Designing a small helical binder for IFT25

A phenylalanine sits in a surface loop of intraflagellar transport protein 25 homolog (IFT25), from neognath birds, offering a broad, nonpolar ring to any partner. The surrounding site mixes other aromatic side chains with polar and acidic ones. All structures and binding outcomes described here come from computation, and none has been measured.

The target sequence is: MKAADWCLSSAGAALVLATSSDEQHPAENVADGSSETFWTTTGMFPQEFIIGFPKCVKISKVAIQCYLVRTLRIERSVSKDPVGFEQCIEKDLQHTEGQLQMEEFPLPDFQATYLRFIIKSAFDHFVSVHRVMAEGTAEDT

The starting binder sequence is: GKESEALLEEIASLIESNEVKATKPIRRRLRKIIDNSKSIEEARERANDYAYHLVKHMRELKKIEGQ

A model of the two together, with the target as the first chain:
Amino acid sequence: MKAADWCLSSAGAALVLATSSDEQHPAENVADGSSETFWTTTGMFPQEFIIGFPKCVKISKVAIQCYLVRTLRIERSVSKDPVGFEQCIEKDLQHTEGQLQMEEFPLPDFQATYLRFIIKSAFDHFVSVHRVMAEGTAEDT
Amino acid sequence: GKESEALLEEIASLIESNEVKATKPIRRRLRKIIDNSKSIEEARERANDYAYHLVKHMRELKKIEGQ
Repeated sequence: MKAADWCLSSAGAALVLATSSDEQHPAENVADGSSETFWTTTGMFPQEFIIGFPKCVKISKVAIQCYLVRTLRIERSVSKDPVGFEQCIEKDLQHTEGQLQMEEFPLPDFQATYLRFIIKSAFDHFVSVHRVMAEGTAEDT
Repeated sequence: GKESEALLEEIASLIESNEVKATKPIRRRLRKIIDNSKSIEEARERANDYAYHLVKHMRELKKIEGQ
């Protein structure tokens, strides 16, 4: 079996928190497996959302499809509650009009119960996040 | 005031006439922009800029969705 995407709602992922949203573009849209749906921010930056997994999972890669994001920070927690976050990455993304930003971050020996995505700054008044992915290696059970 | 509320409704109507729903969070953001401006003229300028970029980028995102 090839790796699974732990960020899918169908895999048990849940949106725990989003600091703002538009009713037409809620944060749950990042976890439906479609780049055609998106979460959009409606407040001042920074803005964030937290995805929780049904258990602590092994992740080999995190990916994000977004638009207008300038500075992205990703944190993780291995707690059973969404506390005790540690920074994994912080990166300034590039923006090209009309093109989604597609970023992948390999994370060897990485575990998480929660992932926290922080948009610290943007190229305009809002951003959209279309999909987040957390690739895990399928385990023989 | 009354001028600020009229401006808010004007801009919200502009957004909706461009096929973007002016939801409660969007209206709340518009209100903050208007209230933080030094004059009604500045509020109009800032609110129109927000609406223009909101509509522009929502159209871009819909176009990307077809890819």

Each candidate is made from the baseline, the best design so far, and compared with it. Mutations are always in the binder.

What happens with Leu54Pro and His57Tyr, in the third helix of a starting binder that has no reliable placement on the target? Predicted binding is weaker. The candidate cannot be placed either, so contacts offer no explanation, although proline tends to disrupt helices.

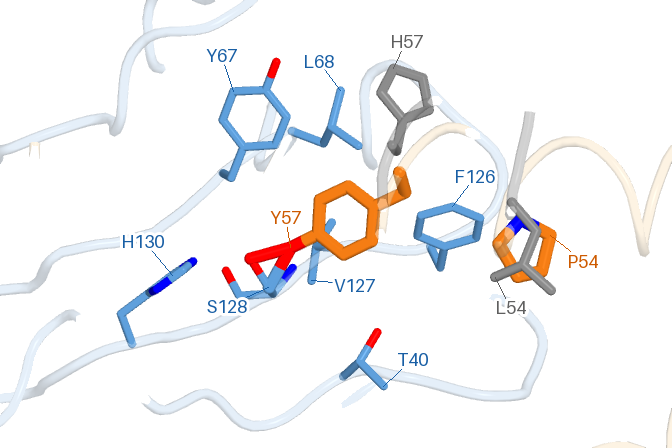
Leu54Pro and His57Tyr are shown near target Tyr67 and Phe126, with old side chains gray, new ones orange and target residues blue. Each close-up shows one of several predicted models, with close polar atoms joined by dashes; only those that persist from model to model count as bonds in the text.

How about His53Tyr with Leu61Glu, on the same helix, again with no known contacts to begin from? The pair is predicted to impair binding. The binder's position remains uncertain, as does the cause, and the starting design stays the baseline.

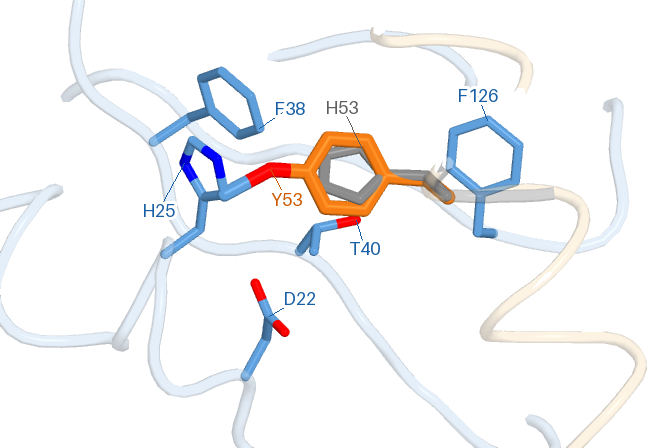
His53Tyr is shown near target Phe38 and Phe126, with the old binder laid onto the new pose.

What does His57Phe do alone, exchanging a polar ring with no established partners for a nonpolar one? Predicted binding is far stronger, and this candidate becomes the baseline. The binder now has a defined position, with its Phe57 against target Tyr67, Leu68, Phe126, Val127 and Ser128. This largely hydrophobic patch probably accepts phenylalanine more readily than histidine, whose nitrogens are costly to remove from water.

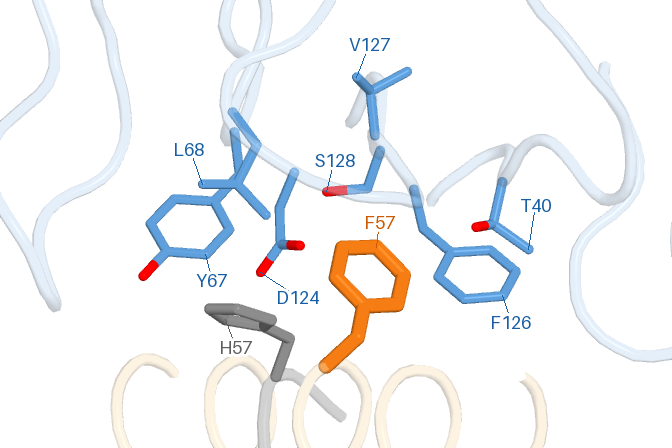
His57Phe is shown among target Tyr67, Leu68, Phe126, Val127 and Ser128.

Binder Leu54 rests on target Phe126, at the patch that holds binder Phe57. What follows from Leu54Met with Phe57His? Predicted binding is much weaker. Methionine keeps the Phe126 contact, while histidine no longer reaches target Val127 and Ser128. The polar ring is a plausible cause, though this pair does not separate the mutations.

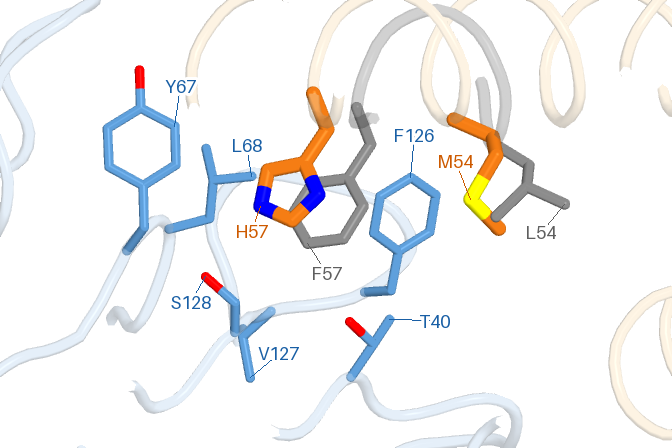
Leu54Met and Phe57His are shown beside target Tyr67, Leu68 and Phe126.

Farther along the helix, binder Ile64 lies against target Tyr67, Gly98 and Leu100, while binder Glu65 grazes target Glu36 and Phe38. How do Ile64Trp and Glu65Asp fare? They are predicted to impair binding greatly. Tryptophan additionally reaches target Gln99 and His130, but binder Tyr50 loses its hydrogen bond to the target Thr42 backbone, and binder Lys56 its salt bridge to target Asp124. The bulky ring may displace the helix.

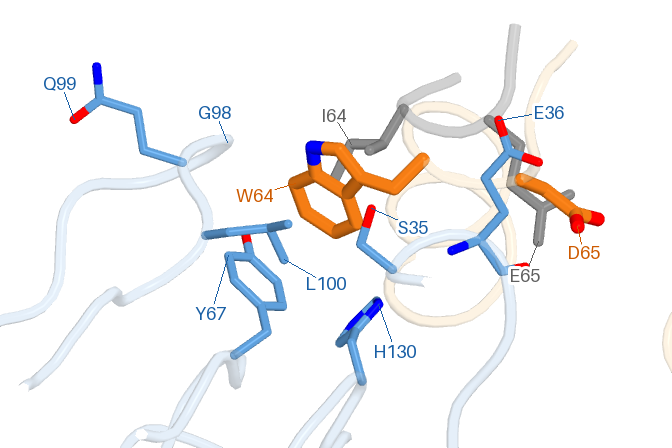
Ile64Trp and Glu65Asp are shown near target Glu36, Tyr67 and Leu100, with the old binder laid onto the new pose.

What does Phe57Leu do, replacing the ring that spans target Tyr67 and Phe126 with a branched hydrocarbon? Predicted binding is far weaker, and the binder can no longer be placed reliably. In this baseline, it seems to depend on the ring's broad surface.

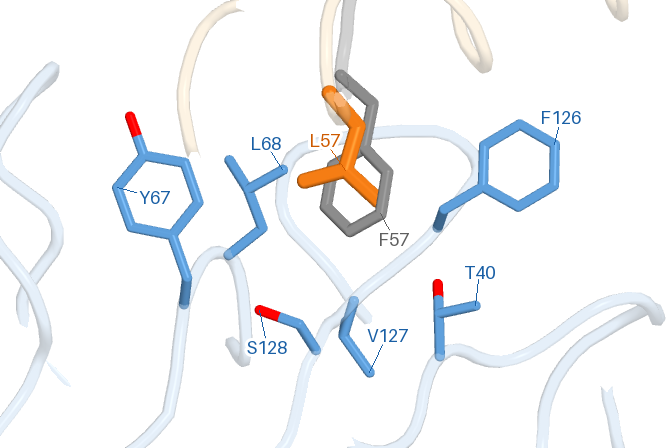
Phe57Leu is shown with target Tyr67, Leu68 and Phe126.

And Ile64Asn, which puts an amide where isoleucine meets target Tyr67, Gly98 and Leu100? This mutation is predicted to impair binding. Asparagine hydrogen bonds to the Gly98 backbone but gives up the packing, and the polar links from binder Tyr50 and Lys56 disappear. The new bond probably cannot repay those losses.

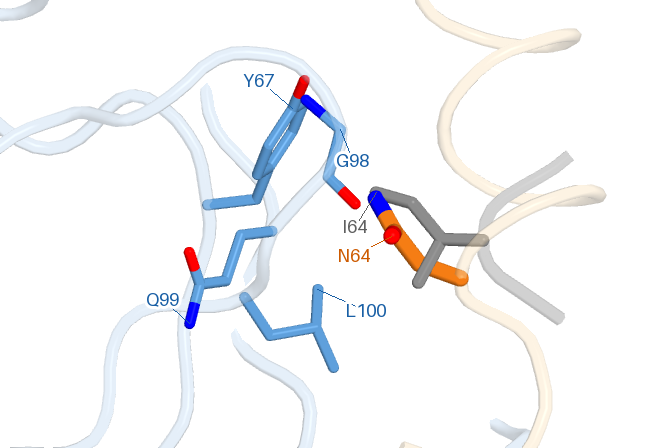
Ile64Asn is shown near target Tyr67, Gly98 and Leu100.

Binder Leu61 touches the rings of target Phe38 and Tyr67. What comes of Leu61Met? Predicted binding is weaker. Methionine meets the same rings, yet binder Tyr50 and Lys56 again lose their polar links, suggesting that side-chain shape here affects how the whole helix sits.

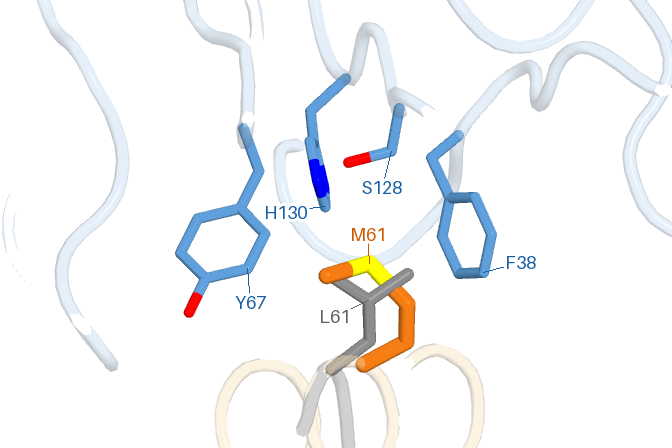
Leu61Met is shown beside target Phe38 and Tyr67.

In the binder's second helix, Pro25 leans on target Ser21, Asp22 and Thr42. What is the effect of Pro25Ser? It is predicted to improve binding greatly, and it joins Phe57 in the baseline. The serine hydrogen bonds to the backbone of target Ser21, and to target Glu23 through both its side chain and its backbone. Proline has neither a hydroxyl nor a backbone NH, so serine likely suits this polar loop better, even though binder Asp49 loses a hydrogen bond to target His125.

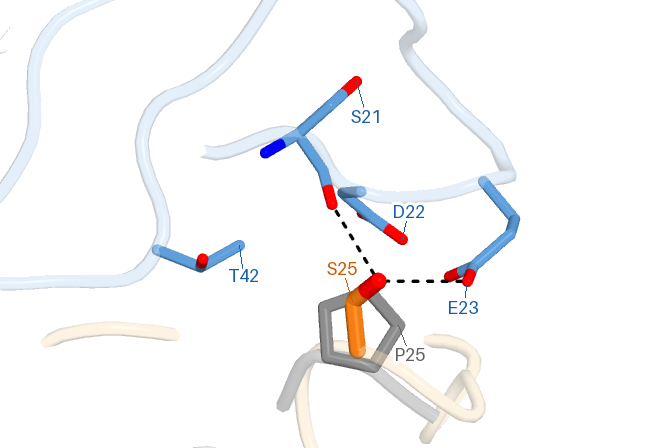
Pro25Ser is shown with target Ser21, Asp22, Glu23 and Thr42.

Binder His53 lies on target His125, and binder Leu54 on target Phe126. Where do His53Phe and Leu54Gly lead? To much weaker predicted binding, with no dependable placement. Glycine removes a packing side chain and tends to loosen helices, but the phenylalanine may also contribute.

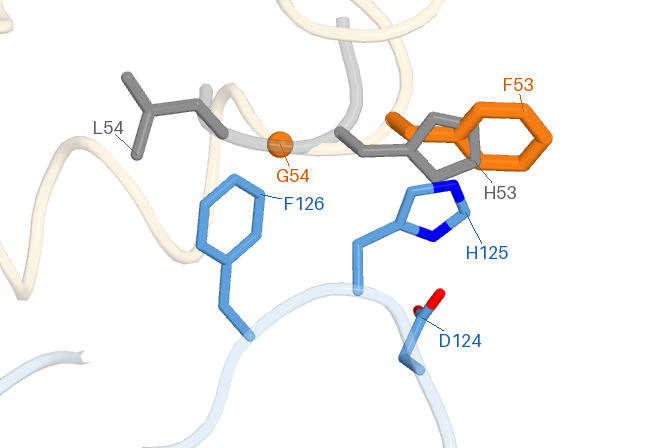
His53Phe and Leu54Gly are shown near target His125 and Phe126, with the variant laid onto the earlier design's pose.

What about Leu54Met alone, at that same contact with target Phe126? Predicted binding is essentially unchanged, and the baseline keeps leucine. Methionine covers the same ring, so either hydrophobic side chain appears adequate. This also points toward histidine as the problem in the earlier pairing with Phe57His.

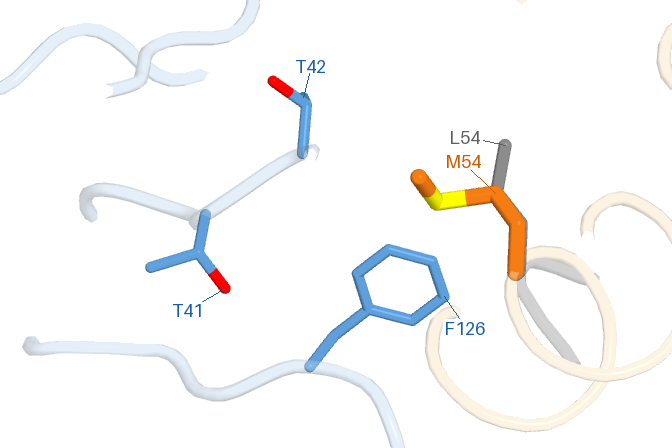
Leu54Met is shown beside target Thr42 and Phe126.

Binder Phe57 now touches target Thr40 as well as its earlier patch. How does Phe57Leu fare in this baseline? Predicted binding stays about the same, and phenylalanine is retained. Leucine reaches only target Tyr67 and Phe126, while binder Tyr50 gains packing against target Thr42, and binder His53 against Phe126. The baselines for the two leucine candidates differ only at position 25, so the serine's hydrogen bonds probably make the ring less necessary.

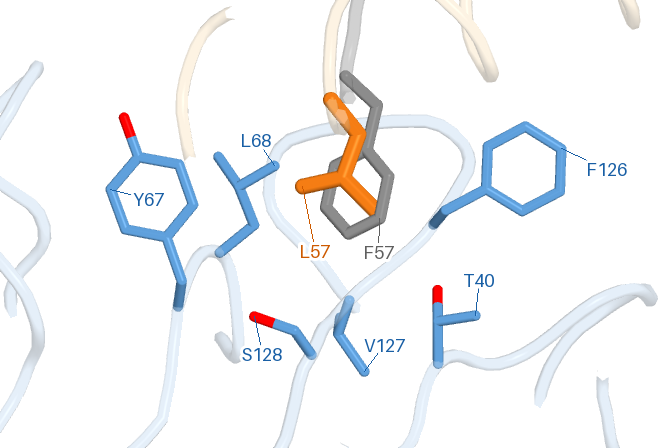
Phe57Leu is shown among target Thr40, Tyr67 and Phe126.

Binder Asp49, in the third helix, only brushes target His125. What does Asp49Ile change? Predicted binding hardly moves, and the baseline stands. Isoleucine finds no lasting contact, consistent with a position at the rim of the interface.

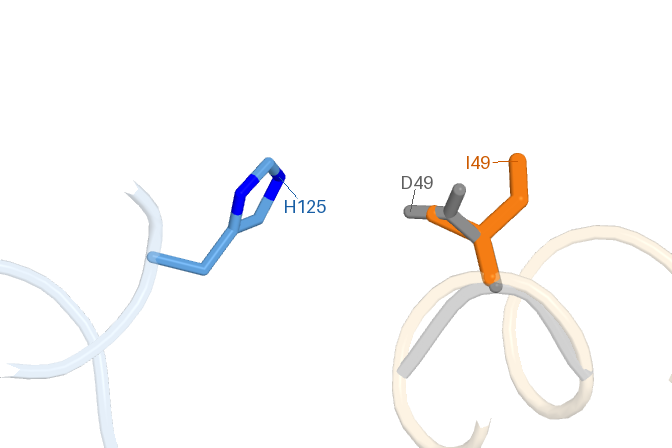
Asp49Ile is shown near target His125.

Binder Thr23, in a loop, hydrogen bonds to target Asp22 and Glu23 and also touches target Gln24. Binder Ile26, in the second helix, skims target Asp22 and Thr42. What results from Thr23Arg with Ile26Asp? Predicted binding is far weaker. Arginine forms a salt bridge with Asp22, but the hydrogen bonds from binder positions 23 and 25 vanish. The long arginine may spoil a close fit, and the acidic loop may repel the new aspartate.

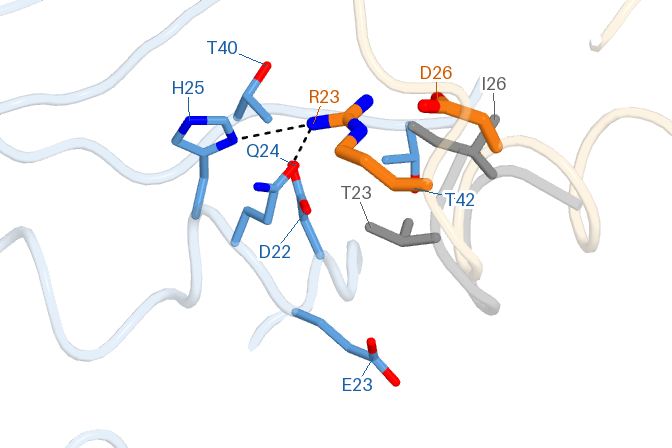
Thr23Arg and Ile26Asp are shown with target Asp22, Glu23, Gln24 and Thr42.

Binder Arg29, in the second helix, rests on target Gly43, and binder Glu65 scarcely reaches target Glu36. How do Arg29Glu and Glu65Leu perform? They are predicted to improve binding, and both enter the baseline. The new glutamate lies against target Thr42 and Gly43, the leucine settles on target Glu36, Phe38 and His130, and binder Asp49 regains its hydrogen bond to target His125. Replacing an acid near Glu36 with nonpolar packing plausibly helps, but neither mutation can be credited alone.

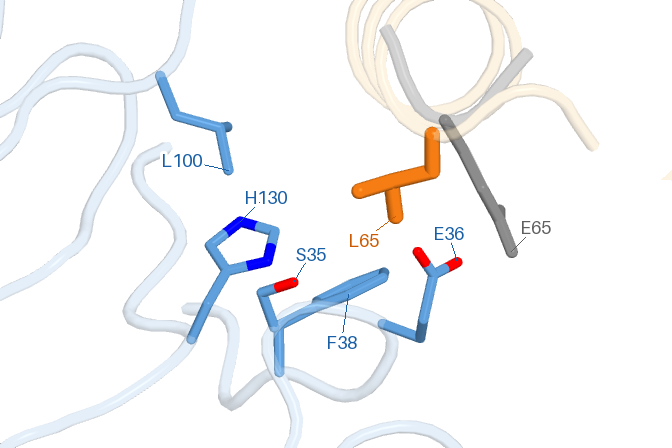
Glu65Leu is shown beside target Glu36, Phe38 and His130.

Binder Leu61 contacts target Phe38 and Tyr67, and binder Ile64 contacts target Tyr67, Gly98 and Leu100. What do Leu61Lys and Ile64Tyr bring? Predicted binding is weaker. Lysine keeps Phe38 and hydrogen bonds to target Ser128 and His130, while the new tyrosine touches only Gly98. Target Tyr67 loses its packing with binder positions 57, 60, 61 and 64, which likely outweighs the added bonds.

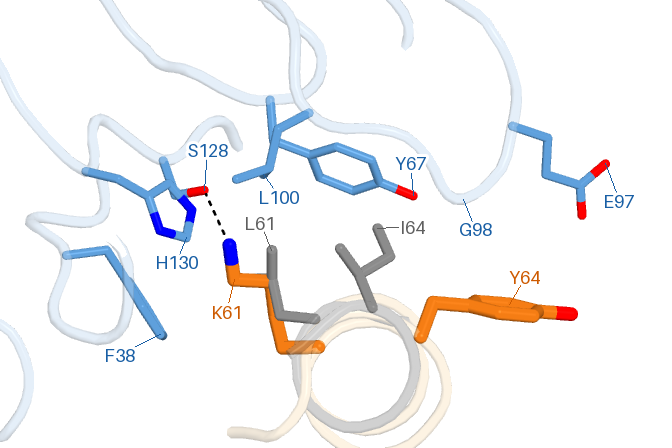
Leu61Lys and Ile64Tyr are shown among target Phe38, Tyr67, Gly98, Ser128 and His130.

With binder Glu29 and Leu65 in place, Phe57 still covers target Tyr67, Leu68, Phe126, Val127 and Ser128. What does Phe57Leu do here? It leaves predicted binding about level, so phenylalanine stays. Leucine holds Tyr67 and Phe126, while binder His53 gains a contact with Phe126 and binder Met58 with target Thr40, perhaps compensating for the smaller side chain.

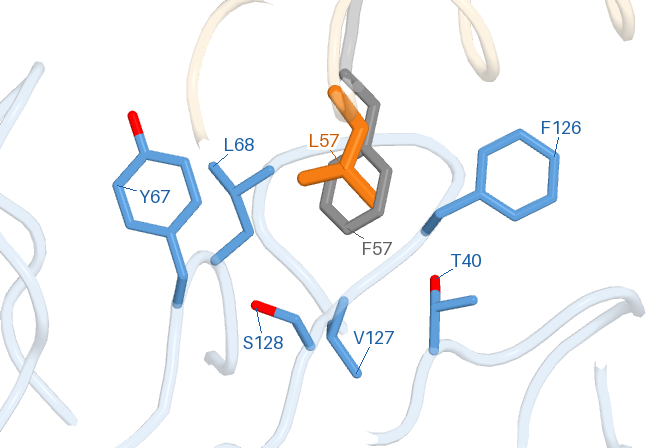
Phe57Leu is shown with target Thr40, Tyr67 and Phe126.

The best design overall carries Pro25Ser, Arg29Glu, His57Phe and Glu65Leu. Its predicted binding is far stronger than that of the starting design, and its interface is modelled with confidence.

Its sequence is: GKESEALLEEIASLIESNEVKATKSIRRELRKIIDNSKSIEEARERANDYAYHLVKFMRELKKILGQ

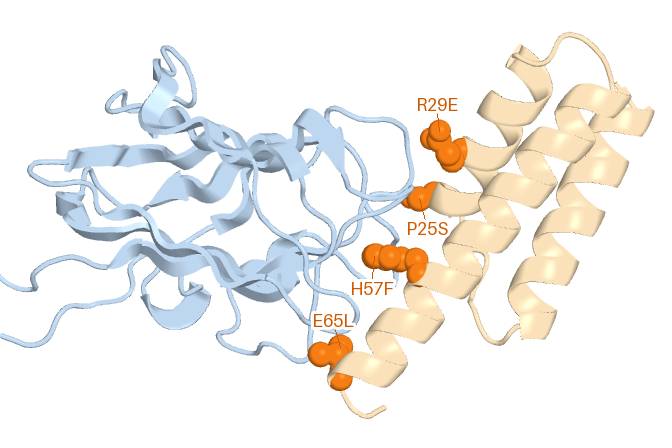
The whole complex is shown with the target pale blue, the binder pale orange and the side chains that differ from the start as orange spheres.

So what does this target want from a binder? The predictions favor a hydrophobic helical face laid across target Phe126, Tyr67 and Phe38. On the binder, that means leucine or methionine at 54, phenylalanine at 57, leucine at 61 and isoleucine at 64. Leucine serves about equally at 57, but only in the designs that carry Ser25. Leucine at 65 and glutamate at 29 are favored as a pair, while position 49 accepts aspartate or isoleucine.

The predictions also favor small hydrogen-bonding side chains, binder Thr23 and Ser25, against the target loop from Ser21 to Gln24. They disfavor proline at binder position 25, histidine at 57, methionine at 61 and asparagine at 64. Paired mutations suggest also avoiding helix breakers at 54, large rings at 64 and charges at 23, 26 or 61. Across these candidates, a new hydrogen bond or salt bridge tends not to improve predicted binding when it costs the packing on target Tyr67 or the hydrogen bonds to that acidic loop.